# Antibody Fv designs against a Granulicella DUF4160 domain-containing protein

Target sequence: MPTILRFRGFNIMVFTDDHEPAHIHARGRGVQAVFLLNCAGGPVLLQRSEGTTVAEEAALARFITENRAILCEAWEELHGHTRSA

Starting Fv: VH: QVQLVQSGAEVKKPGSSVKVSCKASGGSSKPLAVSWVRQAPGQGLEWMGGIVLFNGKTNYAQKFQGRVTITADESTSTAYMELSSLRSEDTAVYYCARLFGQYDDDDDDDDDDEAIWGQGTTVTVSS VL: QSALTQPASVSASPGQSITISCTGTSSDDRVLLNVSWYQQHPGKAPKLLIFDVDERASGVSHRFSGSKSGNTASLTISGLQAEDEADYYCSSIFGLIRHVFGTGTKVTVL

This is the structural model for those sequences.
């Protein structure tokens, strides 16, 4: 599964065999969290987590929000429909 | 480990097209995506575009939009770059590469976090 | 068209340290998120030196180090040696496919 960004020991990943809606997996330090991207607009939302602290989840959500454009492009490159050139 | 092997040098006339191949071989993992990068004599590296091998998704640099077509054959692990309407300024070495970030992290290849470049293909456009 | 600007050349004597800058434009929010550095000797394909801003690729000398501050990434070569004479490029990724290279820096060892 490709890692798109790295942040504070987390790999921020888009899975190749995943489905809509657009989301990312943050994995690291033996813990993980899943965030909904909302690429068309709206907030980045924690969808579920395993072992992450509230502080980690807040930092991850902020980082993902700040870098949403890159993560959404990677999602479209793996799962999206072909765009006109 | 994984190697990218490109097709041989080409000499072309202005107005024609060139198609360069890039085959991934060796190693236990294949590139997730491949980029095409060119370098004119004495000039810097210029990213032209890339492709995700398994789904054929492409992205092109704006400068080459409309002239470059990148395709892949997943069954042979081969990417292709075709550049049309060639001009003398298209004379360059053309590289395929798995640049940093274009690999699958869940593979067990010991060197899979490295960028891998093909040997380059010289394309000469002259009248 | 490059969003990443580097000095055209840098020179120093053997044993000295040099720093190569890579600066993004303020009008491009894709700048410098995960910078890589490549070394290229004449007639050869580029070689990855640094990824993720400051991580050395396998087999790369500890004389090479990377850093970032604000909108500028830097490659530092300490203990400069004759074989370090080459061209150096920074690179940044956007998504999985789209990349940009910096304008390139020729390093001359005096």
């Amino acid at each position: 599964m490709p890692t798109i960004l790295r942040f504070r020991g987390f790999n921020i990943m888009v899975f190749t065999d995943d489905h809509e809606p657009a989301h990312i997996h943050a994995r690291g330090r033996g813990v993980q969290a899943v965030f909904l991207l909302n690429c068309a607009g709206g907030p980045v939302l924690l969808q579920r987590s395993e072992g992450t602290t509230v502080a980690e989840e807040a930092a991850l959500a902020r980082f993902i929000t700040e870098n949403r454009a890159i993560l959404c492009e990677a999602w479209e490159e793996l799962h999206g429909h072909t765009r006109s050139a | 480990q994984v190697q990218l092997v490109q097709s041989g040098a080409e000499v072309k006339k202005p107005g024609s097209s060139v198609k360069v191949s890039c085959k991934a071989s060796g190693g236990s993992s294949k590139p997730l995506a491949v980029s095409w990068v060119r370098q004119a004599p004495g000039q810097g590296l210029e990213w032209m575009g890339g492709i995700v091998l398994f789904n054929g998704k492409t992205n092109y640099a704006q400068k080459f939009q409309g002239r470059v077509t990148i395709t892949a054959d997943e069954s042979t692990s081969t990417a292709y770059m075709e550049l049309s309407s060639l001009r003398s300024e298209d004379t360059a070495v053309y590289y395929c590469a798995r640049l940093f970030g274009q690999y699958d992290d869940d593979d067990d290849d010991d060197d899979d976090d490295e960028a891998i470049w093909g040997q380059g293909t010289t394309v000469t456009v002259s009248s | 068209q490059s969003a990443l600007t580097q000095p055209a050349s840098v020179s120093a004597s053997p044993g000295q340290s040099i720093t190569i800058s890579c600066t993004g434009t303020s009008s491009d929010d894709r700048v410098l998120l995960n910078v890589s550095w490549y070394q290229q000797h004449p007639g050869k394909a580029p070689k990855l030196l640094i990824f993720d801003v400051d991580e050395r690729a396998s087999g790369v000398s500890h004389r090479f180090s990377g850093s970032k501050s604000g909108n500028t990434a830097s490659l530092t070569i300490s203990g400069l040696q004759a074989e370090d004479e080459a061209d150096y490029y920074c690179s940044s990724i956007f998504g999985l496919i789209r990349h940009v290279f910096g304008t390139g820096t020729k390093v001359t060892v005096l």

The starting Fv sat against the target's helical stretch from Ala69 to Leu78 and reached its N-terminus and nearby strand residue Arg6. Numbering is sequential along each chain; binder residues are marked VH or VL, and all others are the target's. Structures and outcomes alike came from computational prediction, not measurement.

## 1. VH Phe54 to Ile

VH Phe54, in CDR-H2, rested against Thr16 and Leu78. The swap is worth a look, because it left predicted binding about level; it was not kept. Ile retained Thr16 but not Leu78, and polar contacts with Met1, Thr3 and Arg6 disappeared elsewhere. The aromatic ring seemed dispensable.

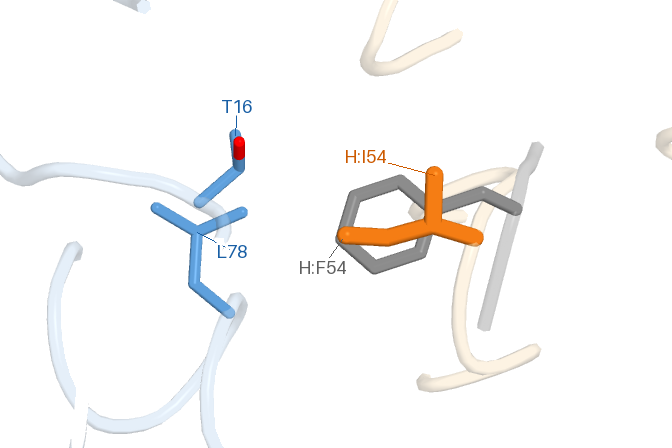
VH Phe54 to Ile, with the old side chain gray, the new one orange and target Thr16 and Leu78 blue. The close-ups each come from a single predicted structure, whose polar contacts are dashed; the text goes by what most predictions agree on, which may be fewer bonds.

## 2. VL Leu96 to Pro

VL Leu96, in CDR-L3, touched Leu78 and hydrogen-bonded to Glu77 through its backbone. Under the Pro variant, predicted interaction was strongly disfavoured, and no reliable pose emerged. Proline has no amide hydrogen to donate and restricts the backbone, either of which could have undone the hold on Glu77.

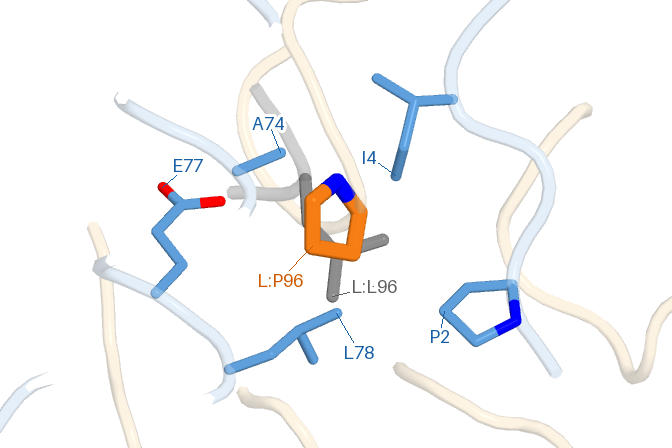
VL Leu96 to Pro, with Ile4, Ala74, Glu77 and Leu78.

## 3. VH Asp105 to Asn and VL Ile97 to Trp

VH Asp105, in CDR-H3, hydrogen-bonded to Thr3; VL Ile97, in CDR-L3, lay against Glu77 and bonded to it through its backbone. As a result of these swaps, predicted affinity fell steeply, leaving the pose uncertain. Lost charge or added bulk could have been responsible.

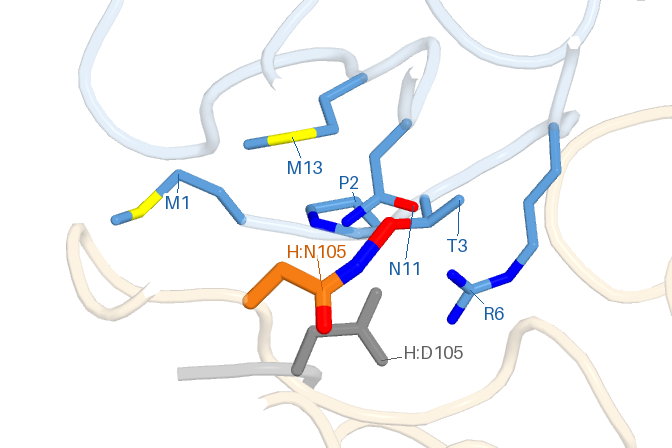
VH Asp105 to Asn, with Met1, Pro2, Thr3 and Arg6.

## 4. VH Phe100 to Leu

VH Phe100, in CDR-H3, only grazed Arg6. With Leu in place, predicted binding was roughly maintained, and the running best stood. Leu made no lasting contact, while VH Leu32 picked up Thr16. The ring probably contributed little in this pose.

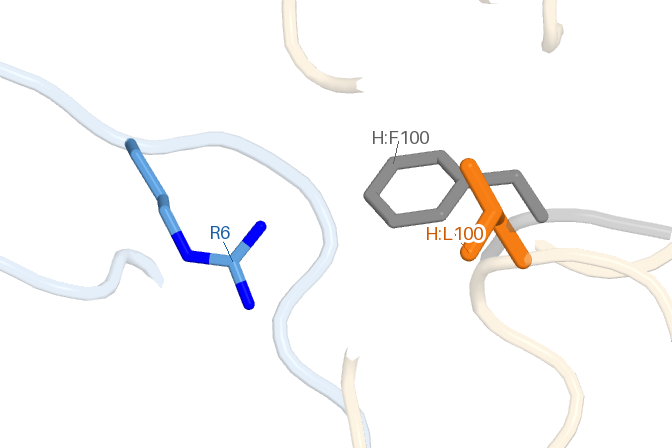
VH Phe100 to Leu, with Arg6.

## 5. VH Phe54 to Ile and VH Asn55 to Phe

In CDR-H2, VH Phe54 touched Thr16 and Leu78, and VH Asn55 hydrogen-bonded to the backbone of Glu77 and Leu78. The pair is worth a look, because it severely impaired predicted binding. No trustworthy pose resulted. Since VH Ile54 alone was tolerated, suspicion fell on VH Phe55, whose ring cannot hydrogen-bond to the helix end as an amide can.

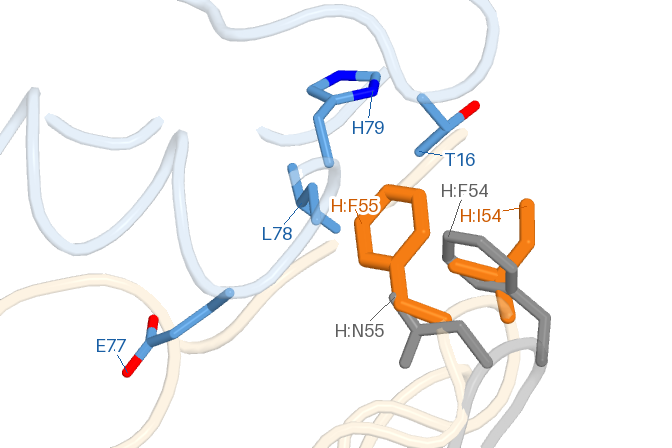
VH Asn55 to Phe and VH Phe54 to Ile, laid onto the earlier pose, with Thr16, Glu77, Leu78 and His79.

## 6. VH Asn59 to Trp and VL Phe94 to Ile

VH Asn59, in CDR-H2, brushed Glu73 and Glu77; VL Phe94, in CDR-L3, covered Ala69, Ile70 and Glu73. Under this variant, predicted interaction was disfavoured, with no dependable pose. A bulky indole beside the glutamates or a beta-branched residue against the helix may have fitted poorly.

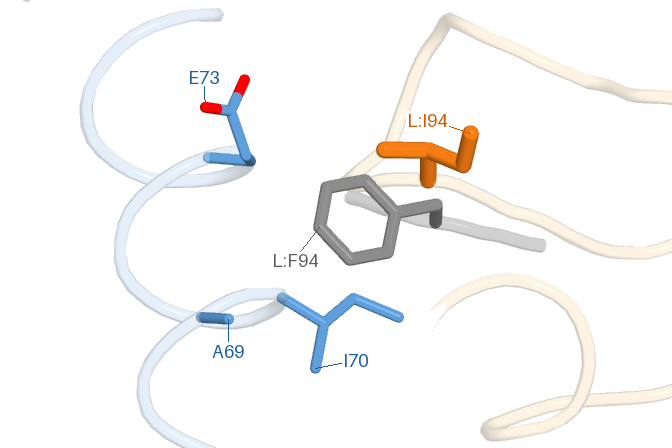
VL Phe94 to Ile, with Ala69, Ile70 and Glu73.

## 7. VH Leu32 to Pro and VH Asn59 to Leu

VH Leu32, in CDR-H1, leaned on Pro2, and VH Asn59 lightly touched Glu73 and Glu77. As a result of the swaps, predicted affinity decreased, and the pose was unresolved. Both designs placing a hydrophobic residue at VH 59 had lost ground, suggesting a polar preference, but each carried another swap.

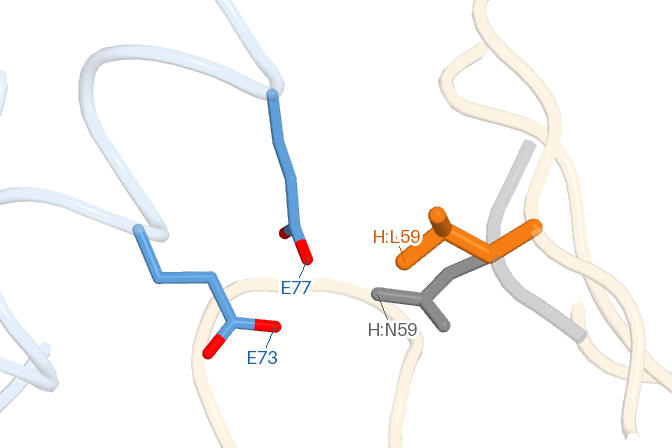
VH Asn59 to Leu, with Glu73 and Glu77.

## 8. VL Ile97 to Val

VL Ile97 met Glu77 through close packing and a backbone hydrogen bond. With Val in place, predicted binding was sharply reduced, and no convincing pose remained. The contacts did not explain so large a cost for one methylene. Together with the Trp design, it suggested a narrow tolerance for shape.

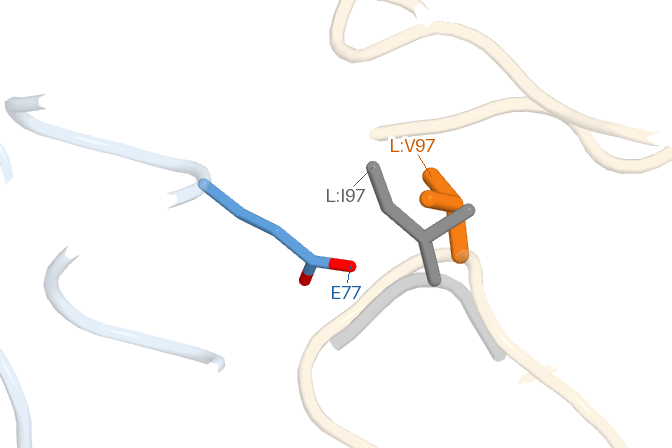
VL Ile97 to Val, with Glu77.

## 9. VL Phe94 to Leu

VL Phe94 lay across Ala69, Ile70 and Glu73. This swap is worth a look, because it improved predicted binding and became the running best. Leu only skimmed those residues, but VL Arg30 settled against Ala69 and Ile70, and VH Asn59 hydrogen-bonded to Glu77. VL Asp52 lost its salt bridge to Arg6. Removing the ring may have let neighbours approach the helix; Ile, equally small but differently branched, was never tested alone.

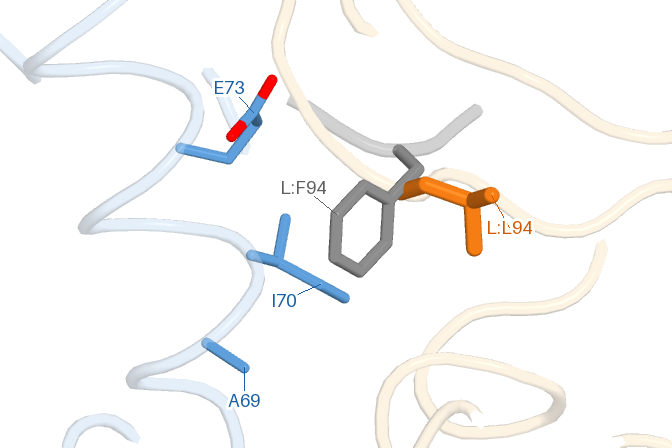
VL Phe94 to Leu, with Ala69, Ile70 and Glu73.

## 10. VL Leu33 to Lys and VL Gly95 to Ser

VL Leu33, in CDR-L1, contacted Ile70; VL Gly95, in CDR-L3, skimmed Ile70, Glu73, Ala74 and Glu77. Under this variant, predicted interaction was favoured, and both swaps joined the running best. Ser nestled against Glu73 and hydrogen-bonded to Glu77, while Lys grazed Glu66, Asn67 and Ile70. A small hydroxyl and a positive charge both plausibly suited this acidic helix, so neither could take sole credit.

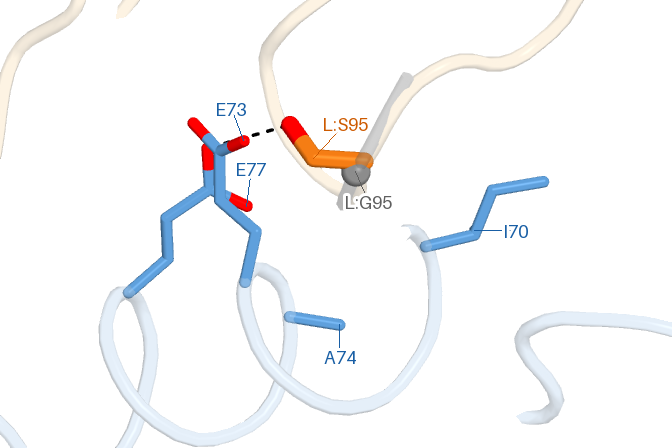
VL Gly95 to Ser, with Ile70, Glu73, Ala74 and Glu77.

## 11. VH Ala115 to Pro and VL Lys33 to Gln

VH Ala115, in CDR-H3, had no regular target contact, and VL Lys33 brushed Glu66, Asn67 and Ile70. As a result of the swaps, predicted affinity roughly held; neither was kept. Gln lay against Asn67, Pro stayed clear of the target, and VH Leu32 lost Leu78. The lysine's charge appeared unnecessary.

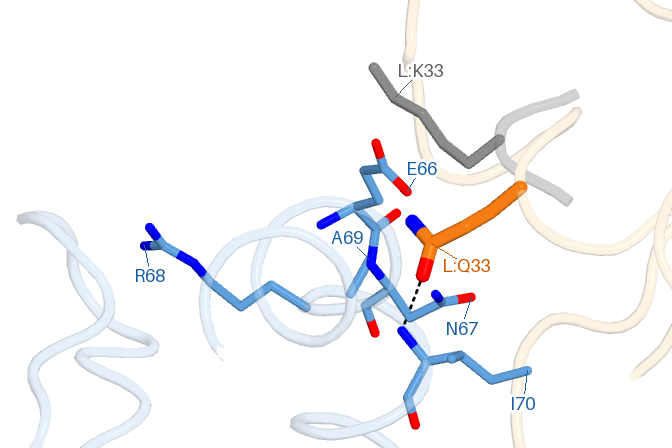
VL Lys33 to Gln, the old binder laid onto the new pose, with Glu66, Asn67 and Ile70.

## 12. VL Ser95 to Phe

VL Ser95 sat against Glu73 and hydrogen-bonded to Glu77. With Phe in place, predicted binding was greatly reduced, without a credible pose. Gly had been accommodated despite lacking a hydroxyl, so crowding against the helix seemed likelier than the lost bond alone.

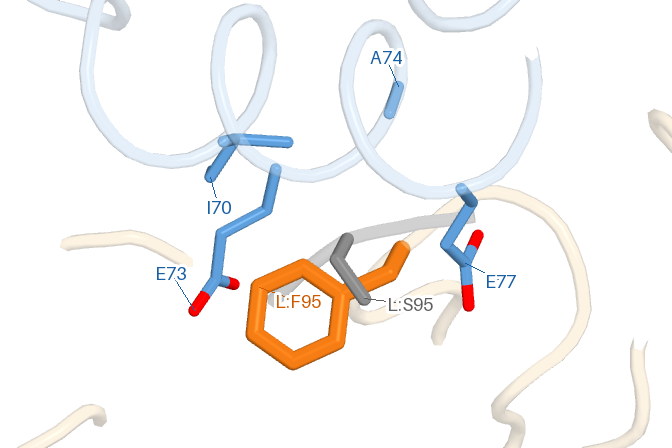
VL Ser95 to Phe, with Ile70, Glu73, Ala74 and Glu77.

## 13. VH Gln102 to Gly

VH Gln102, in CDR-H3, made no persistent target contact. The swap is worth a look, because it improved predicted binding, giving a new running best. Gly only grazed Thr3, but VH Phe100 now met Leu5, and VL Glu55 hydrogen-bonded to the Arg8 backbone. Added flexibility may have helped the loop settle beside the target's strand.

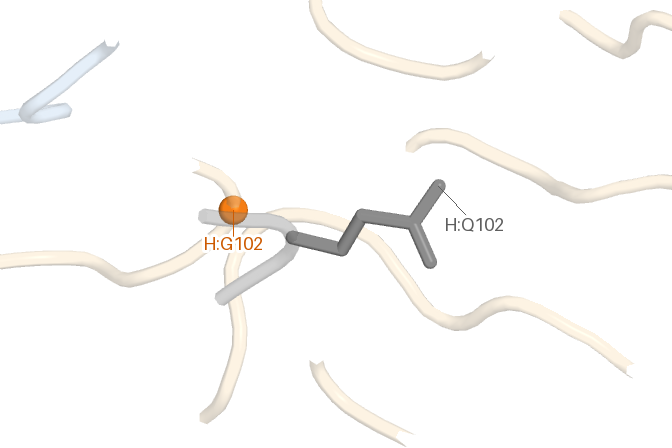
VH Gln102 to Gly, with no target residue near enough to draw.

## 14. VH Ser28 to Thr and VL Glu55 to Lys

VH Ser28, in CDR-H1, was off the interface; VL Glu55, in CDR-L2, bonded to the Arg8 backbone. Under this variant, predicted interaction was disfavoured. Neither new residue held a contact. The VH Phe100 contact with Leu5 and VL Phe51 contact with Arg6 vanished, despite gains at Ile70 and Glu73. Charge reversal near the target's arginines was a plausible cause, though not isolated.

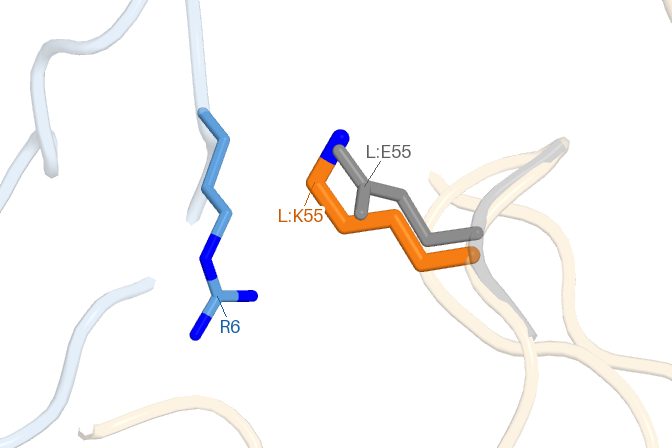
VL Glu55 to Lys, the old binder laid onto the new pose, with Arg6.

## 15. VH Ala115 to Pro

VH Ala115 still lay away from the target. As a result of this swap, predicted affinity held about level, and the running best stayed. Pro also made no stable contact. The Arg6 salt bridge passed from VH Glu114 to VH Asp113, and contacts with Leu5 and Phe63 gave way to others at Ile70 and Glu73. Neighbouring acids could apparently substitute for each other.

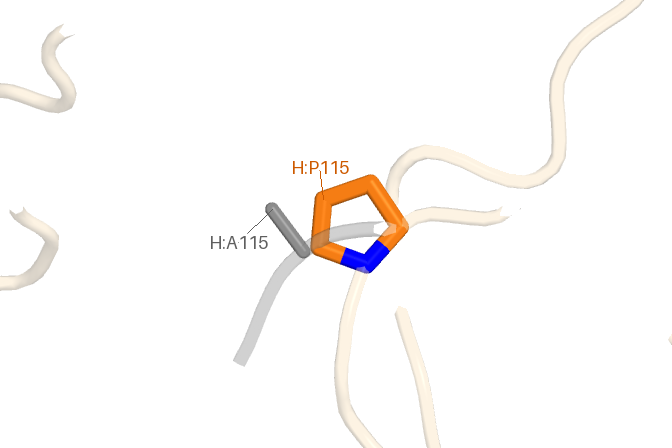
VH Ala115 to Pro, with no target residue close enough to show.

## 16. VH Phe54 to Ile and VL Asn34 to Leu

VH Phe54 touched Thr16 and Leu78, and VL Asn34, in CDR-L1, touched Leu5. With both swaps applied, predicted binding was reduced. Ile kept only Thr16, Leu still met Leu5, and contacts again shifted around Arg6. VH Ile54 had been tolerated in an earlier background, tentatively implicating VL Leu34, but the contacts offered no clear explanation.

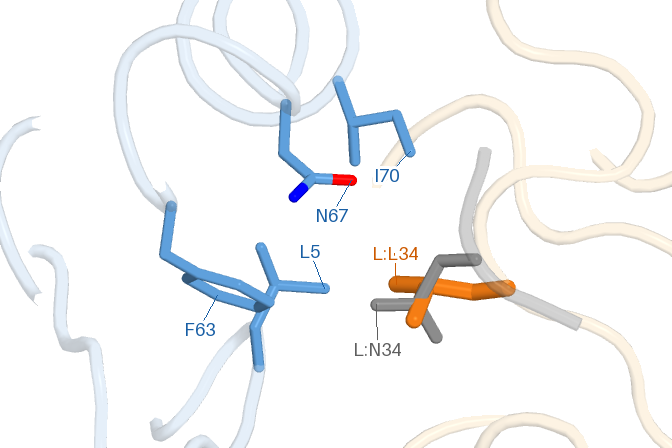
VL Asn34 to Leu, with Leu5, Phe63, Asn67 and Ile70.

## 17. VH Tyr103 to Phe

VH Tyr103, in CDR-H3, hydrogen-bonded to Arg6. The swap is worth a look, because it hardly moved predicted binding; it was not kept. Phe lay against Thr3 and Arg6 and formed a backbone-to-backbone hydrogen bond with Thr3, perhaps offsetting the missing hydroxyl.

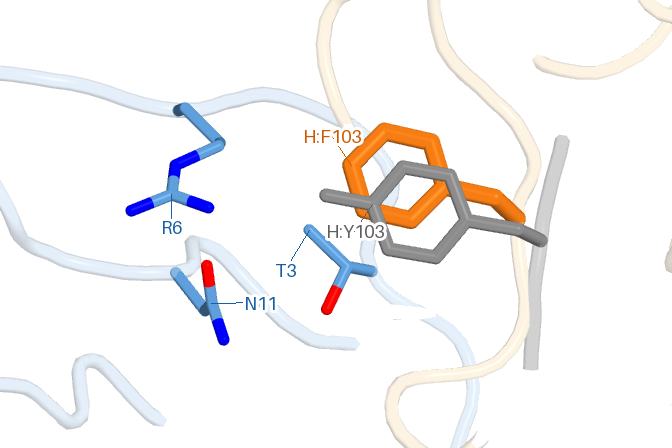
VH Tyr103 to Phe, with Thr3, Arg6 and Asn11.

## The best design and what the target wants

Design 13 was the best overall, carrying VL Phe94 to Leu, VL Leu33 to Lys, VL Gly95 to Ser and VH Gln102 to Gly. Its predicted binding was far better than the start's, with a moderately confident interface.

Final Fv: VH: QVQLVQSGAEVKKPGSSVKVSCKASGGSSKPLAVSWVRQAPGQGLEWMGGIVLFNGKTNYAQKFQGRVTITADESTSTAYMELSSLRSEDTAVYYCARLFGGYDDDDDDDDDDEAIWGQGTTVTVSS VL: QSALTQPASVSASPGQSITISCTGTSSDDRVLKNVSWYQQHPGKAPKLLIFDVDERASGVSHRFSGSKSGNTASLTISGLQAEDEADYYCSSILSLIRHVFGTGTKVTVL

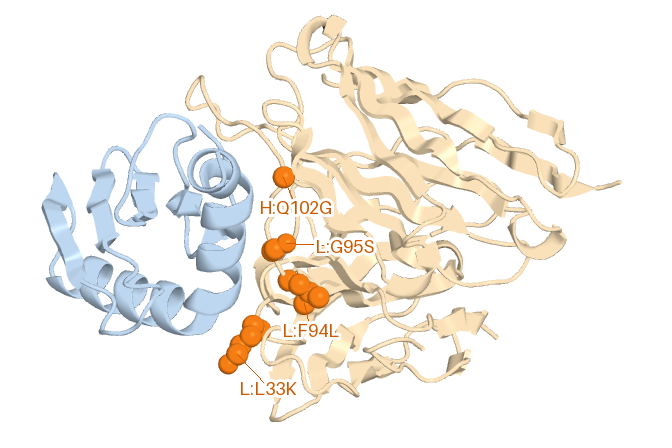
The final complex, with the target pale blue, the binder pale orange and changed side chains as orange spheres.

The predictions favoured an interface centred on Glu77, with hydrogen bonds from VH Asn55, VH Asn59, VL Ser95 and the backbones of VL Leu96 and VL Ile97. They favoured Leu over Phe at VL 94, a small residue at VL 95, Ile at VL 97, and hydrophobic cover for Ile4, Ala74 and Leu78 from VL Leu96. Along the strand, they favoured flexible Gly at VH 102 and acidic partners: VH Glu114 for Arg6, VH Asp108 for Arg27 and VL Glu55 for the Arg8 backbone.

The clearest predicted liabilities were Phe at VL 95, Pro at VL 96 and Val at VL 97. Paired swaps also cautioned, less firmly, against hydrophobic replacements for VH Asn55, VH Asn59 or VL Asn34, and against a positive charge at VL 55.